# A Helical Minibinder on a Bacterial LysM Protein

The surface covered by the binder is a patch of helices and loops on a bacterial LysM peptidoglycan-binding domain-containing protein, where aromatic and aliphatic side chains lie among lysines and arginines. The binder is a three-helix protein of 71 residues. All structures and binding effects here are computational predictions, and none comes from experiment.

Target sequence: MLNRWDSFKAGISGAASSPTKTVKKTAGDTYTVKKGDTLSAIAKEHGVSVANLQSWNKIKDPNKIIVGQKLKLTGSSTSSAKPSSKKTSYALPSGTFKVTNPMRKGDGVRQIQKALAALYFYPDKGAKNNGIDGVYGPKTANAVKRFQSVNGLTADGIYGSKTKSKLKSKLQ

Starting binder: MTMREMLEEAAESGDPAAIKKAVAPNFQYLQSLMMNGEAESEEQREAIEAMMDMLNDLLEAVFEEEEEQSQ

In silico complex, binder last:
Amino acid sequence: MLNRWDSFKAGISGAASSPTKTVKKTAGDTYTVKKGDTLSAIAKEHGVSVANLQSWNKIKDPNKIIVGQKLKLTGSSTSSAKPSSKKTSYALPSGTFKVTNPMRKGDGVRQIQKALAALYFYPDKGAKNNGIDGVYGPKTANAVKRFQSVNGLTADGIYGSKTKSKLKSKLQ
Amino acid sequence: MTMREMLEEAAESGDPAAIKKAVAPNFQYLQSLMMNGEAESEEQREAIEAMMDMLNDLLEAVFEEEEEQSQ
């Protein structure tokens, strides 16, 4: 636990200090959120209203800006057009999947793994294919637990009808 | 209270339940930004993905700890 927390804190520092040679910007274009910034402070610093800054950047909650986020300081942006991706259908298996011995394998497991990865719950980020290997092992169960926890389900690592329904809902 | 402050407070508590509670709404928010196409630059996308990766690592560790404690 503590070693993963130390890694997490280092990652936050690294993200906040990512250097780019493009830090010199044209006035009024964009602003990169830095550690400790608030929307109110950014608005005041740049002579704009918080309401405009929220509107230009589609920010519903001024407390939900992140370090490294680019904020538009002028003009309007039409970013509400939904992408109509044609390859987005995610087939999902029926039935119950969990870690067993021997571990369950096959296309159904791969479907679950692909759906989780599409929602940024990678079975094994950085591994071959981010862990999409068609094997329902402990890494896949952990990804299911993470998805379940974030989405208000019991985090038991078991793919069943409730988890399937939630995955389908989020993938719309 | 900012996402960073919320996560730091939960992590300092050392309480898995507090960590899960802090992560869920922030992950959902970041996820919605990516899924709705509201990340308008490569820099924004990279920053959002980096934060989501960190939240994933934190939750993964929490659940791994729970499995070890059940042994």

Initially, binder Phe27 in helix 2 rests against target Tyr120, Phe121 and Val150, while Phe63 in helix 3 lies along target Lys145, Arg146, Ser149 and Ala155. Each round makes several replacements in the baseline, the best design so far, and is compared with it. Replacements always refer to the binder.

## The surface around target Arg146 and Val150

The Ala11→Val/Glu12→Tyr/Asp57→Arg/Glu60→Asp form is predicted to grip the target more tightly. In helix 1, previously unengaged positions find partners: Val11 meets target Ile12, and Tyr12 meets target Lys9. In helix 3, Arg57 reaches target Phe8, and the shorter Asp60 trades a salt bridge with target Lys139 for one with Arg146, still hydrogen-bonding to Asn142. The binder shifts and engages target Trp5 as well. Broader nonpolar contact plausibly helps, though no replacement can take sole credit. All four enter the baseline.

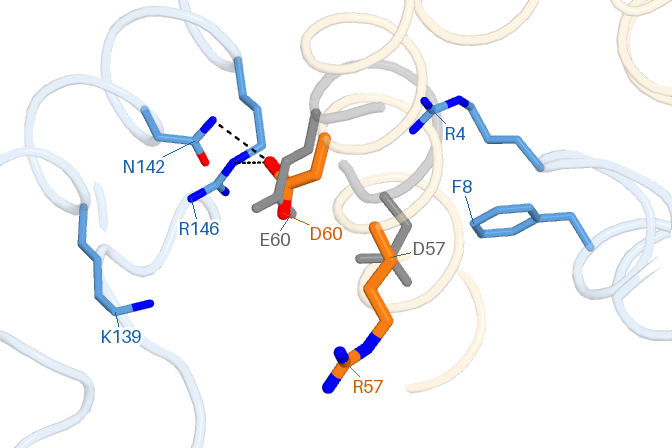
Glu60→Asp and Asp57→Arg with target Arg4, Phe8, Lys139, Asn142 and Arg146; old side chains are gray, new ones orange and target residues blue. Each close-up shows one of several predicted models, with close polar atoms joined by dashes; a bond that most other predictions lack is treated as absent in the text.

Following Glu8→Pro/Tyr12→Pro/Lys20→Arg/Phe63→Leu, predicted binding is reduced. The prolines, which lack the amide hydrogen a helix needs, give up helix 1 contacts with target Ile12 and Lys9. Leu63 no longer reaches target Ala155, and although Arg20 settles against target Ser149, the displaced binder loses the contact of its Ile19 with target Trp5. The baseline stands.

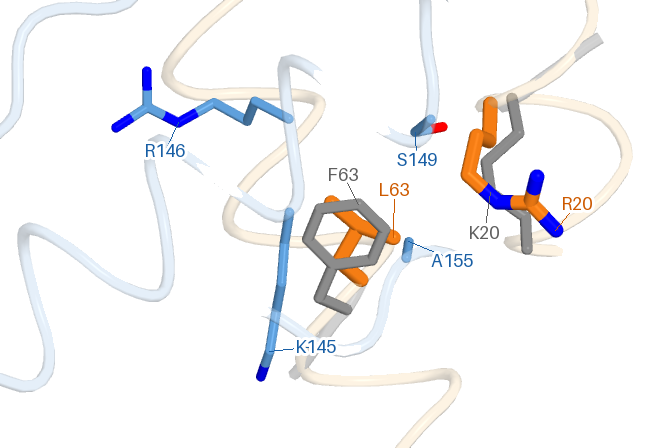
Phe63→Leu and Lys20→Arg with target Lys145, Arg146, Ser149 and Ala155, the old binder superimposed on the new pose.

With Tyr12→Asp/Gln28→Asn/Gln44→Glu, modelled binding is essentially unaffected. Asp12 exchanges packing against target Lys9 for a salt bridge. Asn28 keeps the hydrogen bond to the backbone of target Val150 and adds one to Lys170, while Glu44 meets target Val23. These appear to be roughly even trades, and none is adopted.

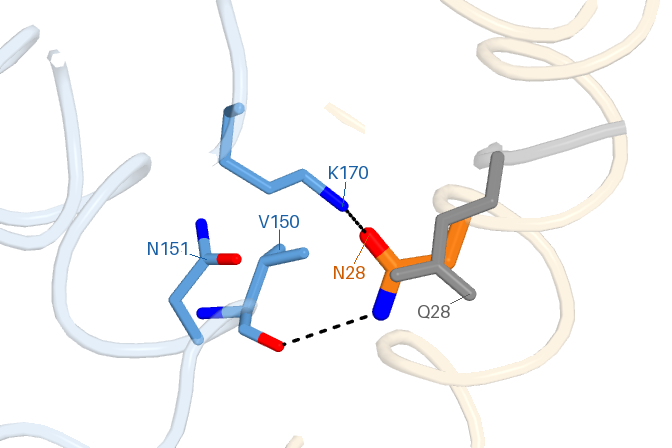
Gln28→Asn with target Val150, Asn151 and Lys170.

Predicted affinity after Ile19→Lys/Glu40→Phe/Asp60→Tyr/Glu68→Asp turns out lower. Lys19 abandons target Trp5, Tyr60 touches target Arg146 without pairing with its charge, and the shortened Asp68 loses a salt bridge to target Arg4. Phe40 finds target Ile12 in a shifted pose, but helix 1 contacts fall away. The new packing apparently cannot make up for these losses, and the baseline remains.

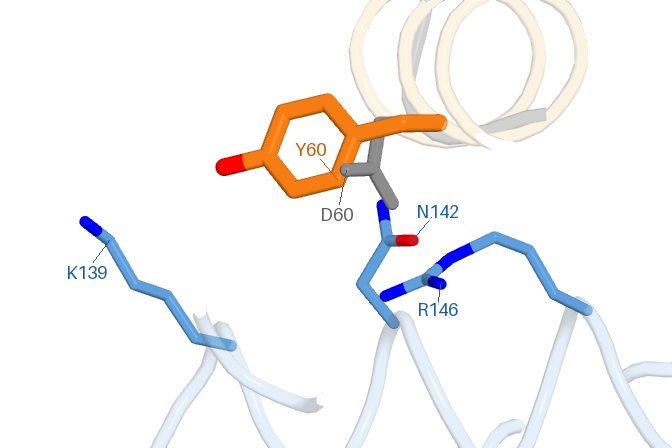
Asp60→Tyr with target Lys139, Asn142 and Arg146, the old binder superimposed on the new pose.

When Ala24→Leu/Glu38→Arg/Asp53→Glu is modelled, the complex is destabilized. Leu24 extends from target Val150 to Ser149, Glu53 lies against target Lys125, and loop position 38 stays unengaged. However, the bridge from binder Asp60 to target Arg146 disappears, as does the contact of binder Phe63 with target Ala155. Added bulk may disturb the neighboring fit. The variant is set aside.

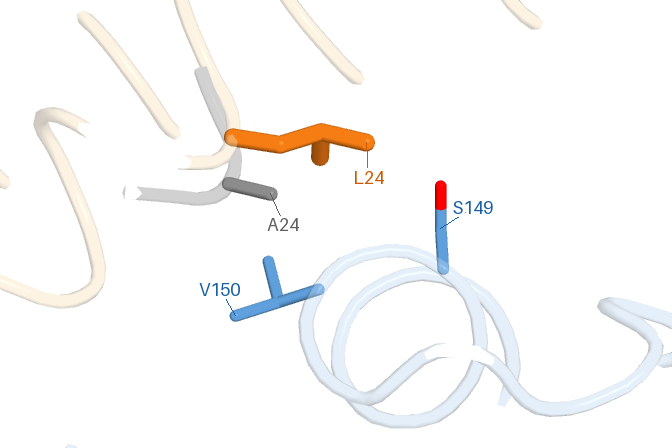
Ala24→Leu with target Ser149 and Val150.

## The surroundings of target Arg4, Trp5 and Phe8

Against the baseline, Lys20→Arg/Ala61→Leu/Glu68→Thr has much lower predicted affinity and is dropped. Position 20 only grazes target Ser149 either way. Ala61 fits against target Arg4, Trp5 and Phe8, whereas Leu61 loses Trp5 as the binder moves, suggesting a space suited to a small side chain. Neutral Thr68 also forfeits the salt bridge to target Arg4.

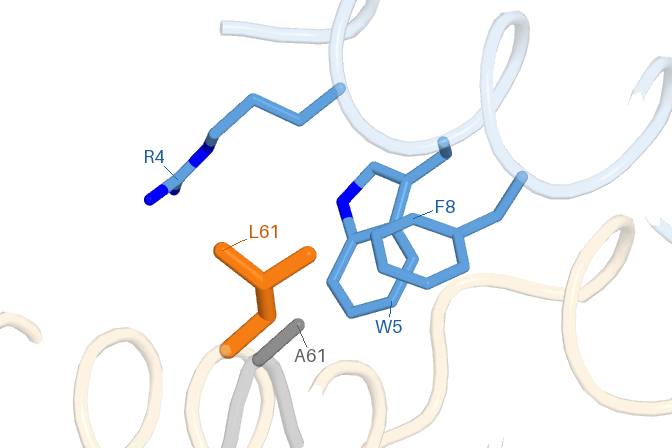
Ala61→Leu with target Arg4, Trp5 and Phe8.

The Glu8→Arg/Glu43→Lys/Glu64→Leu/Glu65→Asp form is expected to grip about as tightly as the baseline. Arg8 still lies against target Ile12, and Lys43 has no lasting partner. Leu64 exchanges its salt bridge with target Arg4 for packing, while Asp65 retains its own bridge and its contact with target Trp5. The remaining acids may suffice for this arginine. Nothing is carried forward.

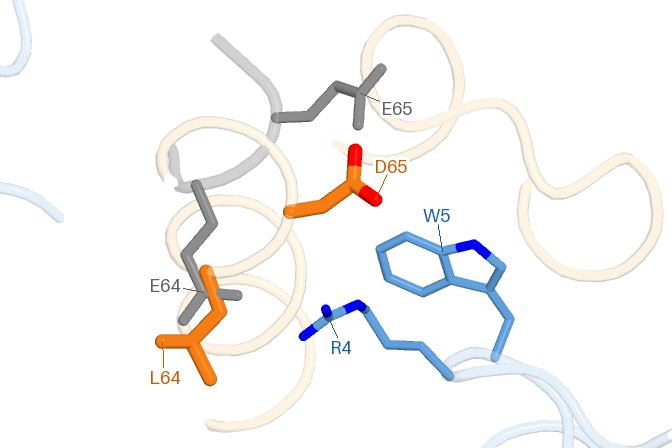
Glu65→Asp and Glu64→Leu with target Arg4 and Trp5.

After Leu33→Ala/Gln44→Lys/Glu68→Gly, computed binding is weaker. Positions 33 and 44 have little or no target contact beforehand, so the clearest loss is again the bridge from Glu68 to target Arg4. Glycine may also loosen the end of helix 3, and alanine may weaken the binder's internal packing. The baseline is kept.

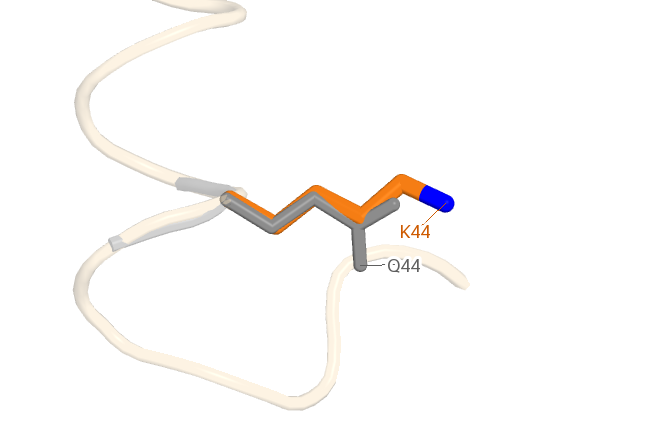
Gln44→Lys, with the old binder superimposed on the new pose and no target residue near enough to draw.

With Glu49→Arg/Met52→Leu/Glu65→Gly, predicted binding suffers. Leu52 preserves contact with target Tyr120, and Arg49 loses only glancing contacts. Gly65, however, has no side chain to pair with target Arg4 or cover Trp5, both of which aspartate could do. The pose changes and binder Asp60 separates from target Arg146. These replacements are discarded.

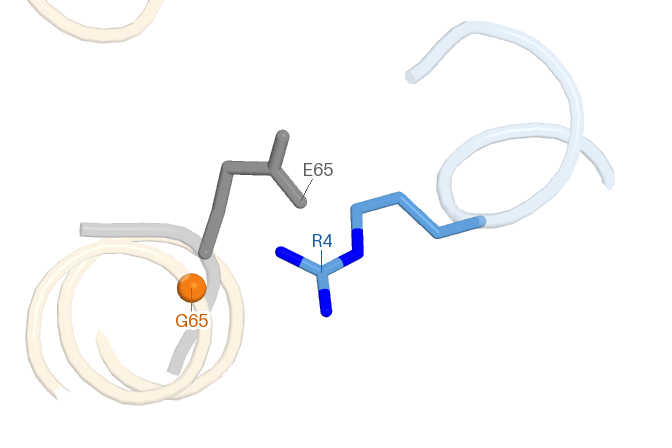
Glu65→Gly with target Arg4, the old binder superimposed on the new pose.

Computed affinity following Glu40→Asp/Arg57→Gln/Val62→Glu turns out far lower. Gln57 leaves target Phe8, Glu62 leaves target Trp5, and Asp40 loses a marginal loop contact. Burying a carboxylate where valine met an aromatic ring would be costly, which may explain why the binder moves and sheds helix 1 contacts. The baseline holds.

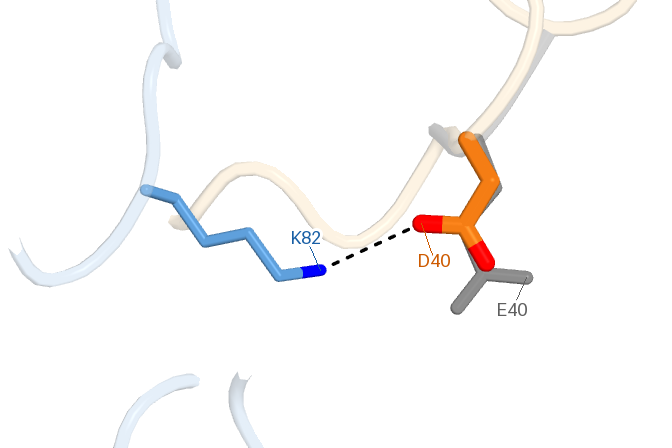
Glu40→Asp with target Lys82, the old binder superimposed on the new pose.

## The helix bearing target Phe8 and Ile12

When Arg4→Tyr/Tyr12→Glu/Arg57→Asp is modelled, the complex becomes less stable. Binder Arg4 hydrogen-bonds to target Ser17 and Ser18, whereas Tyr4 here only brushes target Ile12, Ala15 and Thr20. Glu12 and Asp57 still touch target Lys9 and Phe8, respectively, but binder Asp60 loses its bridge to target Arg146. The cost cannot be assigned to one replacement, and none is kept.

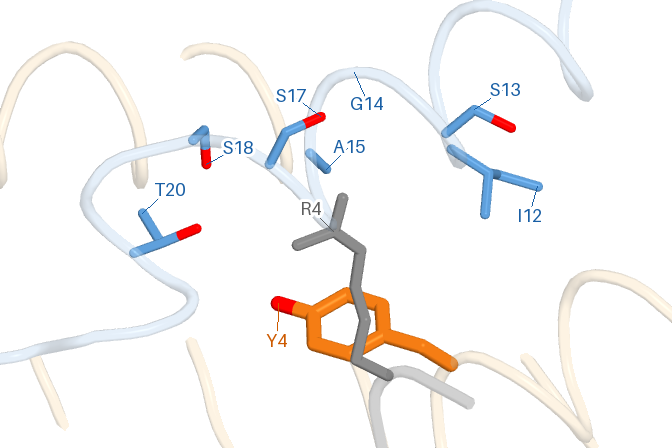
Arg4→Tyr with target Ile12, Ser13, Gly14, Ala15, Ser17, Ser18 and Thr20.

Leu33→Phe/Ala47→Gln/Leu58→Ile/Asp60→Asn shows lower predicted affinity than the baseline. Phe33 gains target Val23 and Gln47 has no steady partner. Ile58, branched closer to the backbone than leucine, keeps target Phe8 but exchanges Trp5 for Ile12. Asn60 retains the hydrogen bond to target Asn142 without the bridge to Arg146, suggesting that charge matters here as well as shape. The baseline is unchanged.

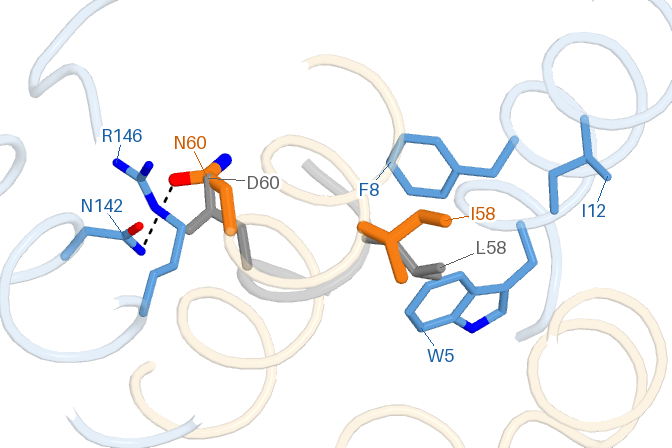
Leu58→Ile and Asp60→Asn with target Trp5, Phe8, Ile12, Asn142 and Arg146.

The Glu8→Met/Ser41→Pro/Gln44→Asn/Met51→Lys form is predicted to grip less tightly and is not retained. Met8 maintains contact with target Ile12, Pro41 loses target Gly47, and Asn44 gives up only faint contacts. Lys51 brings a charge near the nonpolar target Gly11 and Ile12, but these small changes do not clearly explain the result.

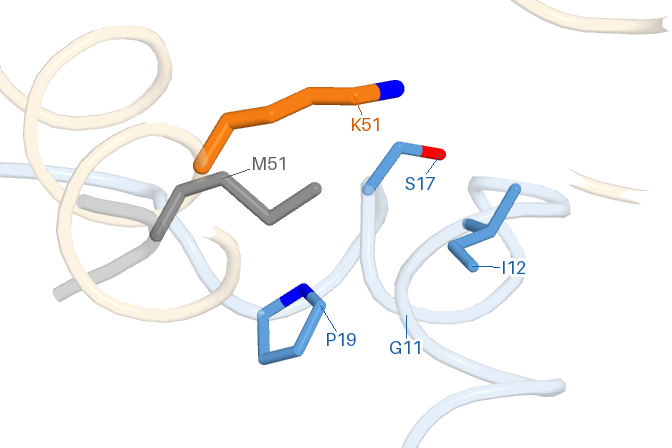
Met51→Lys with target Gly11, Ile12, Ser17 and Pro19.

## Target Tyr120, Phe121 and the margins of the site

Following Glu8→Arg/Phe27→Pro/Glu65→Asp, predicted binding is sharply reduced, and no reliable arrangement of the complex emerges. Arg8 and Asp65 were tolerated together in an earlier round, so suspicion falls on Pro27. It removes the ring that meets target Tyr120, Phe121 and Val150 and probably distorts helix 2. The baseline stays.

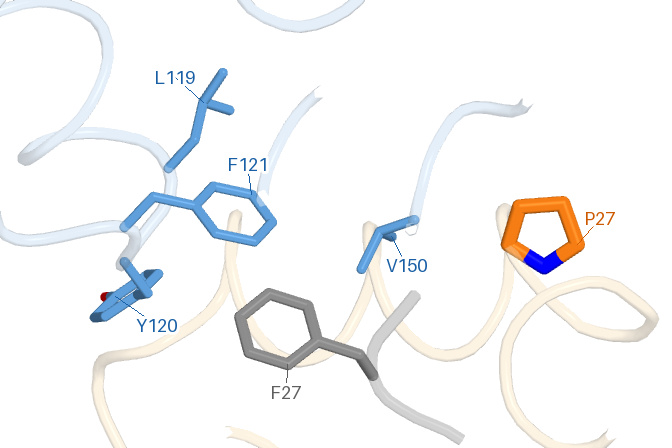
Phe27→Pro with target Leu119, Tyr120, Phe121 and Val150, the variant superimposed on the earlier design's pose.

With Arg4→Gln/Val11→Tyr/Asn56→Leu/Glu64→Ser, modelled binding declines. Leu56 touches target Phe121 and Arg146 but cannot make asparagine's hydrogen bonds to Arg146 and the Tyr120 backbone. Ser64 loses the bridge to target Arg4. As the binder shifts, Gln4 moves its hydrogen bonding to target Ser13, and Tyr11 meets target Trp5 in place of Ile12. The lost polar anchors plausibly contribute, and the variant is left behind.

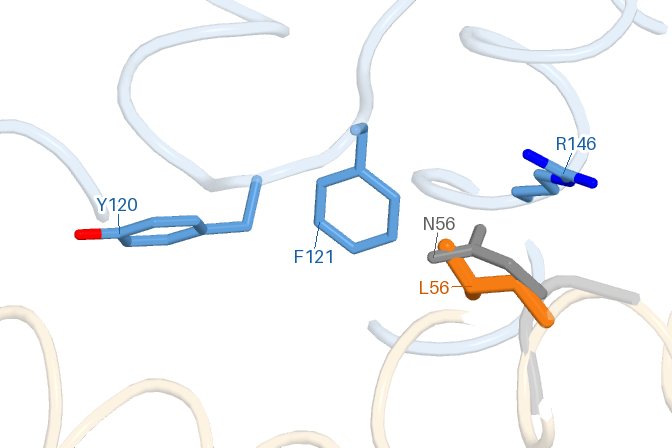
Asn56→Leu with target Tyr120, Phe121 and Arg146.

Predicted affinity after Lys20→Tyr/Tyr29→Glu/Ser41→Thr turns out much lower. Tyr20 still only skims target Ser149, Glu29 loses a faint contact with target Thr20, and Thr41 leaves target Gly47. These peripheral changes hardly explain so large a fall, although contacts with target Phe8, Ile12 and Arg146 are lost elsewhere. The baseline continues.

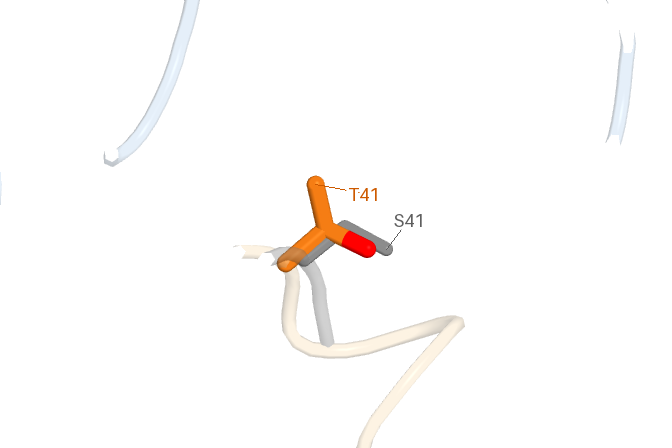
Ser41→Thr, with the old binder superimposed on the new pose and no target residue near enough to draw.

## The edges at target Ile12 and Val150

When Met1→Gln/Met3→Ile/Arg4→Tyr is modelled, the complex is stabilized. Positions 1 and 3 remain out of steady contact. Tyr4 gives up arginine's hydrogen bonds to the serines, but now packs against target Ile12 and Ser18 and hydrogen-bonds to the Ile12 backbone. Binder Val11 adds target Phe8 and Lys9, and binder Pro16 reaches target Trp5. The same tyrosine made only glancing contact alongside Glu12 and Asp57, so its value appears to depend on context. All three replacements join the baseline.

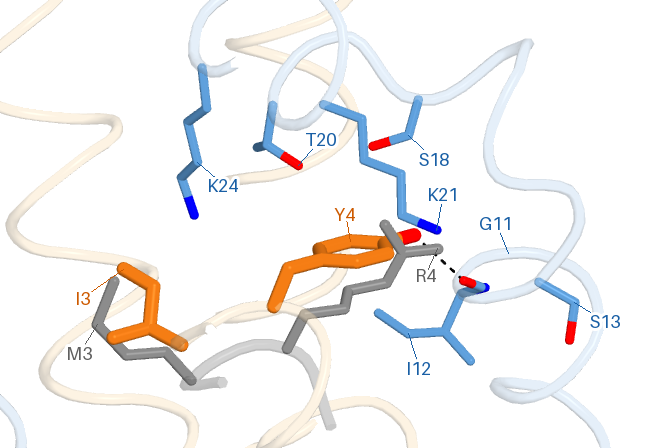
Arg4→Tyr and Met3→Ile with target Gly11, Ile12, Ser13, Ser18, Thr20, Lys21 and Lys24.

Against this baseline, Pro25→Glu/Gln28→Leu/Leu58→Ile has far lower predicted affinity and is not adopted. Position 25 stays unengaged. Leu28 touches target Val150 but cannot hydrogen-bond to its backbone, as glutamine and asparagine do. Ile58 loses both target Trp5 and Phe8, and the shifted binder also loses the Tyr4 hydrogen bond. Weakening separate parts of the interface together may account for the size of the decline.

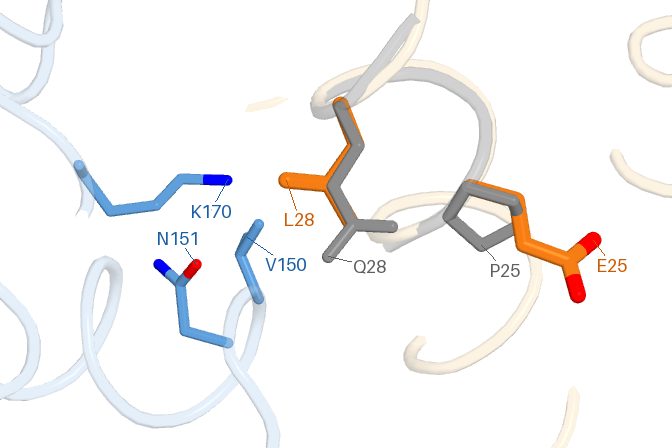
Gln28→Leu and Pro25→Glu with target Val150, Asn151 and Lys170, the old binder superimposed on the new pose.

## What the surface asks of a binder

The best design carries Met1→Gln/Met3→Ile/Arg4→Tyr/Ala11→Val/Glu12→Tyr/Asp57→Arg/Glu60→Asp. It is predicted to bind far better than the starting design, with a confidently modelled interface.

Final binder: QTIYEMLEEAVYSGDPAAIKKAVAPNFQYLQSLMMNGEAESEEQREAIEAMMDMLNRLLDAVFEEEEEQSQ

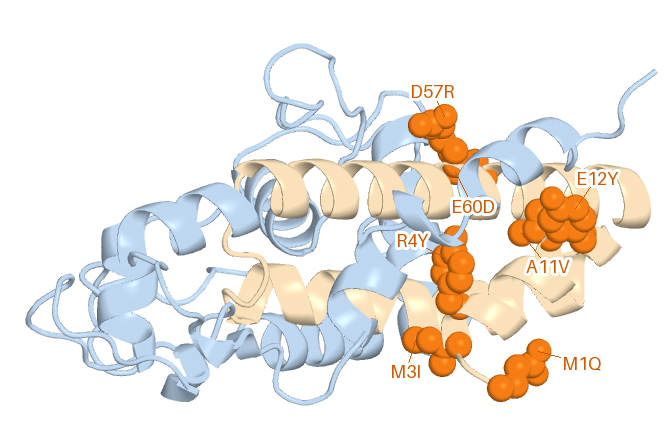
The whole final complex, with the target pale blue, the binder pale orange and side chains that differ from the start as orange spheres.

The predictions favor a binder that covers two regions at once, though the grouped replacements make each positional preference an inference. At target Trp5, Phe8 and Ile12, they favor close nonpolar packing from binder Val11, Ile19, Leu58 and Val62, a small residue at 61, and, in a suitable setting, tyrosine at 4. The arginine at target position 4 is best met by acids, particularly at binder positions 65 and 68.

In the other region, they favor an aromatic ring at binder position 27 against target Tyr120, Phe121 and Val150, amides at 28 and 56 for hydrogen bonds to the target backbone, and aspartate at 60 for target Arg146. Binder positions 8 and 12 accept varied side chains. The changes to avoid are prolines within the contacting helices, charges in place of the nonpolar residues facing target Trp5, isoleucine at 58, and nonpolar substitutes for the amides at 28 and 56.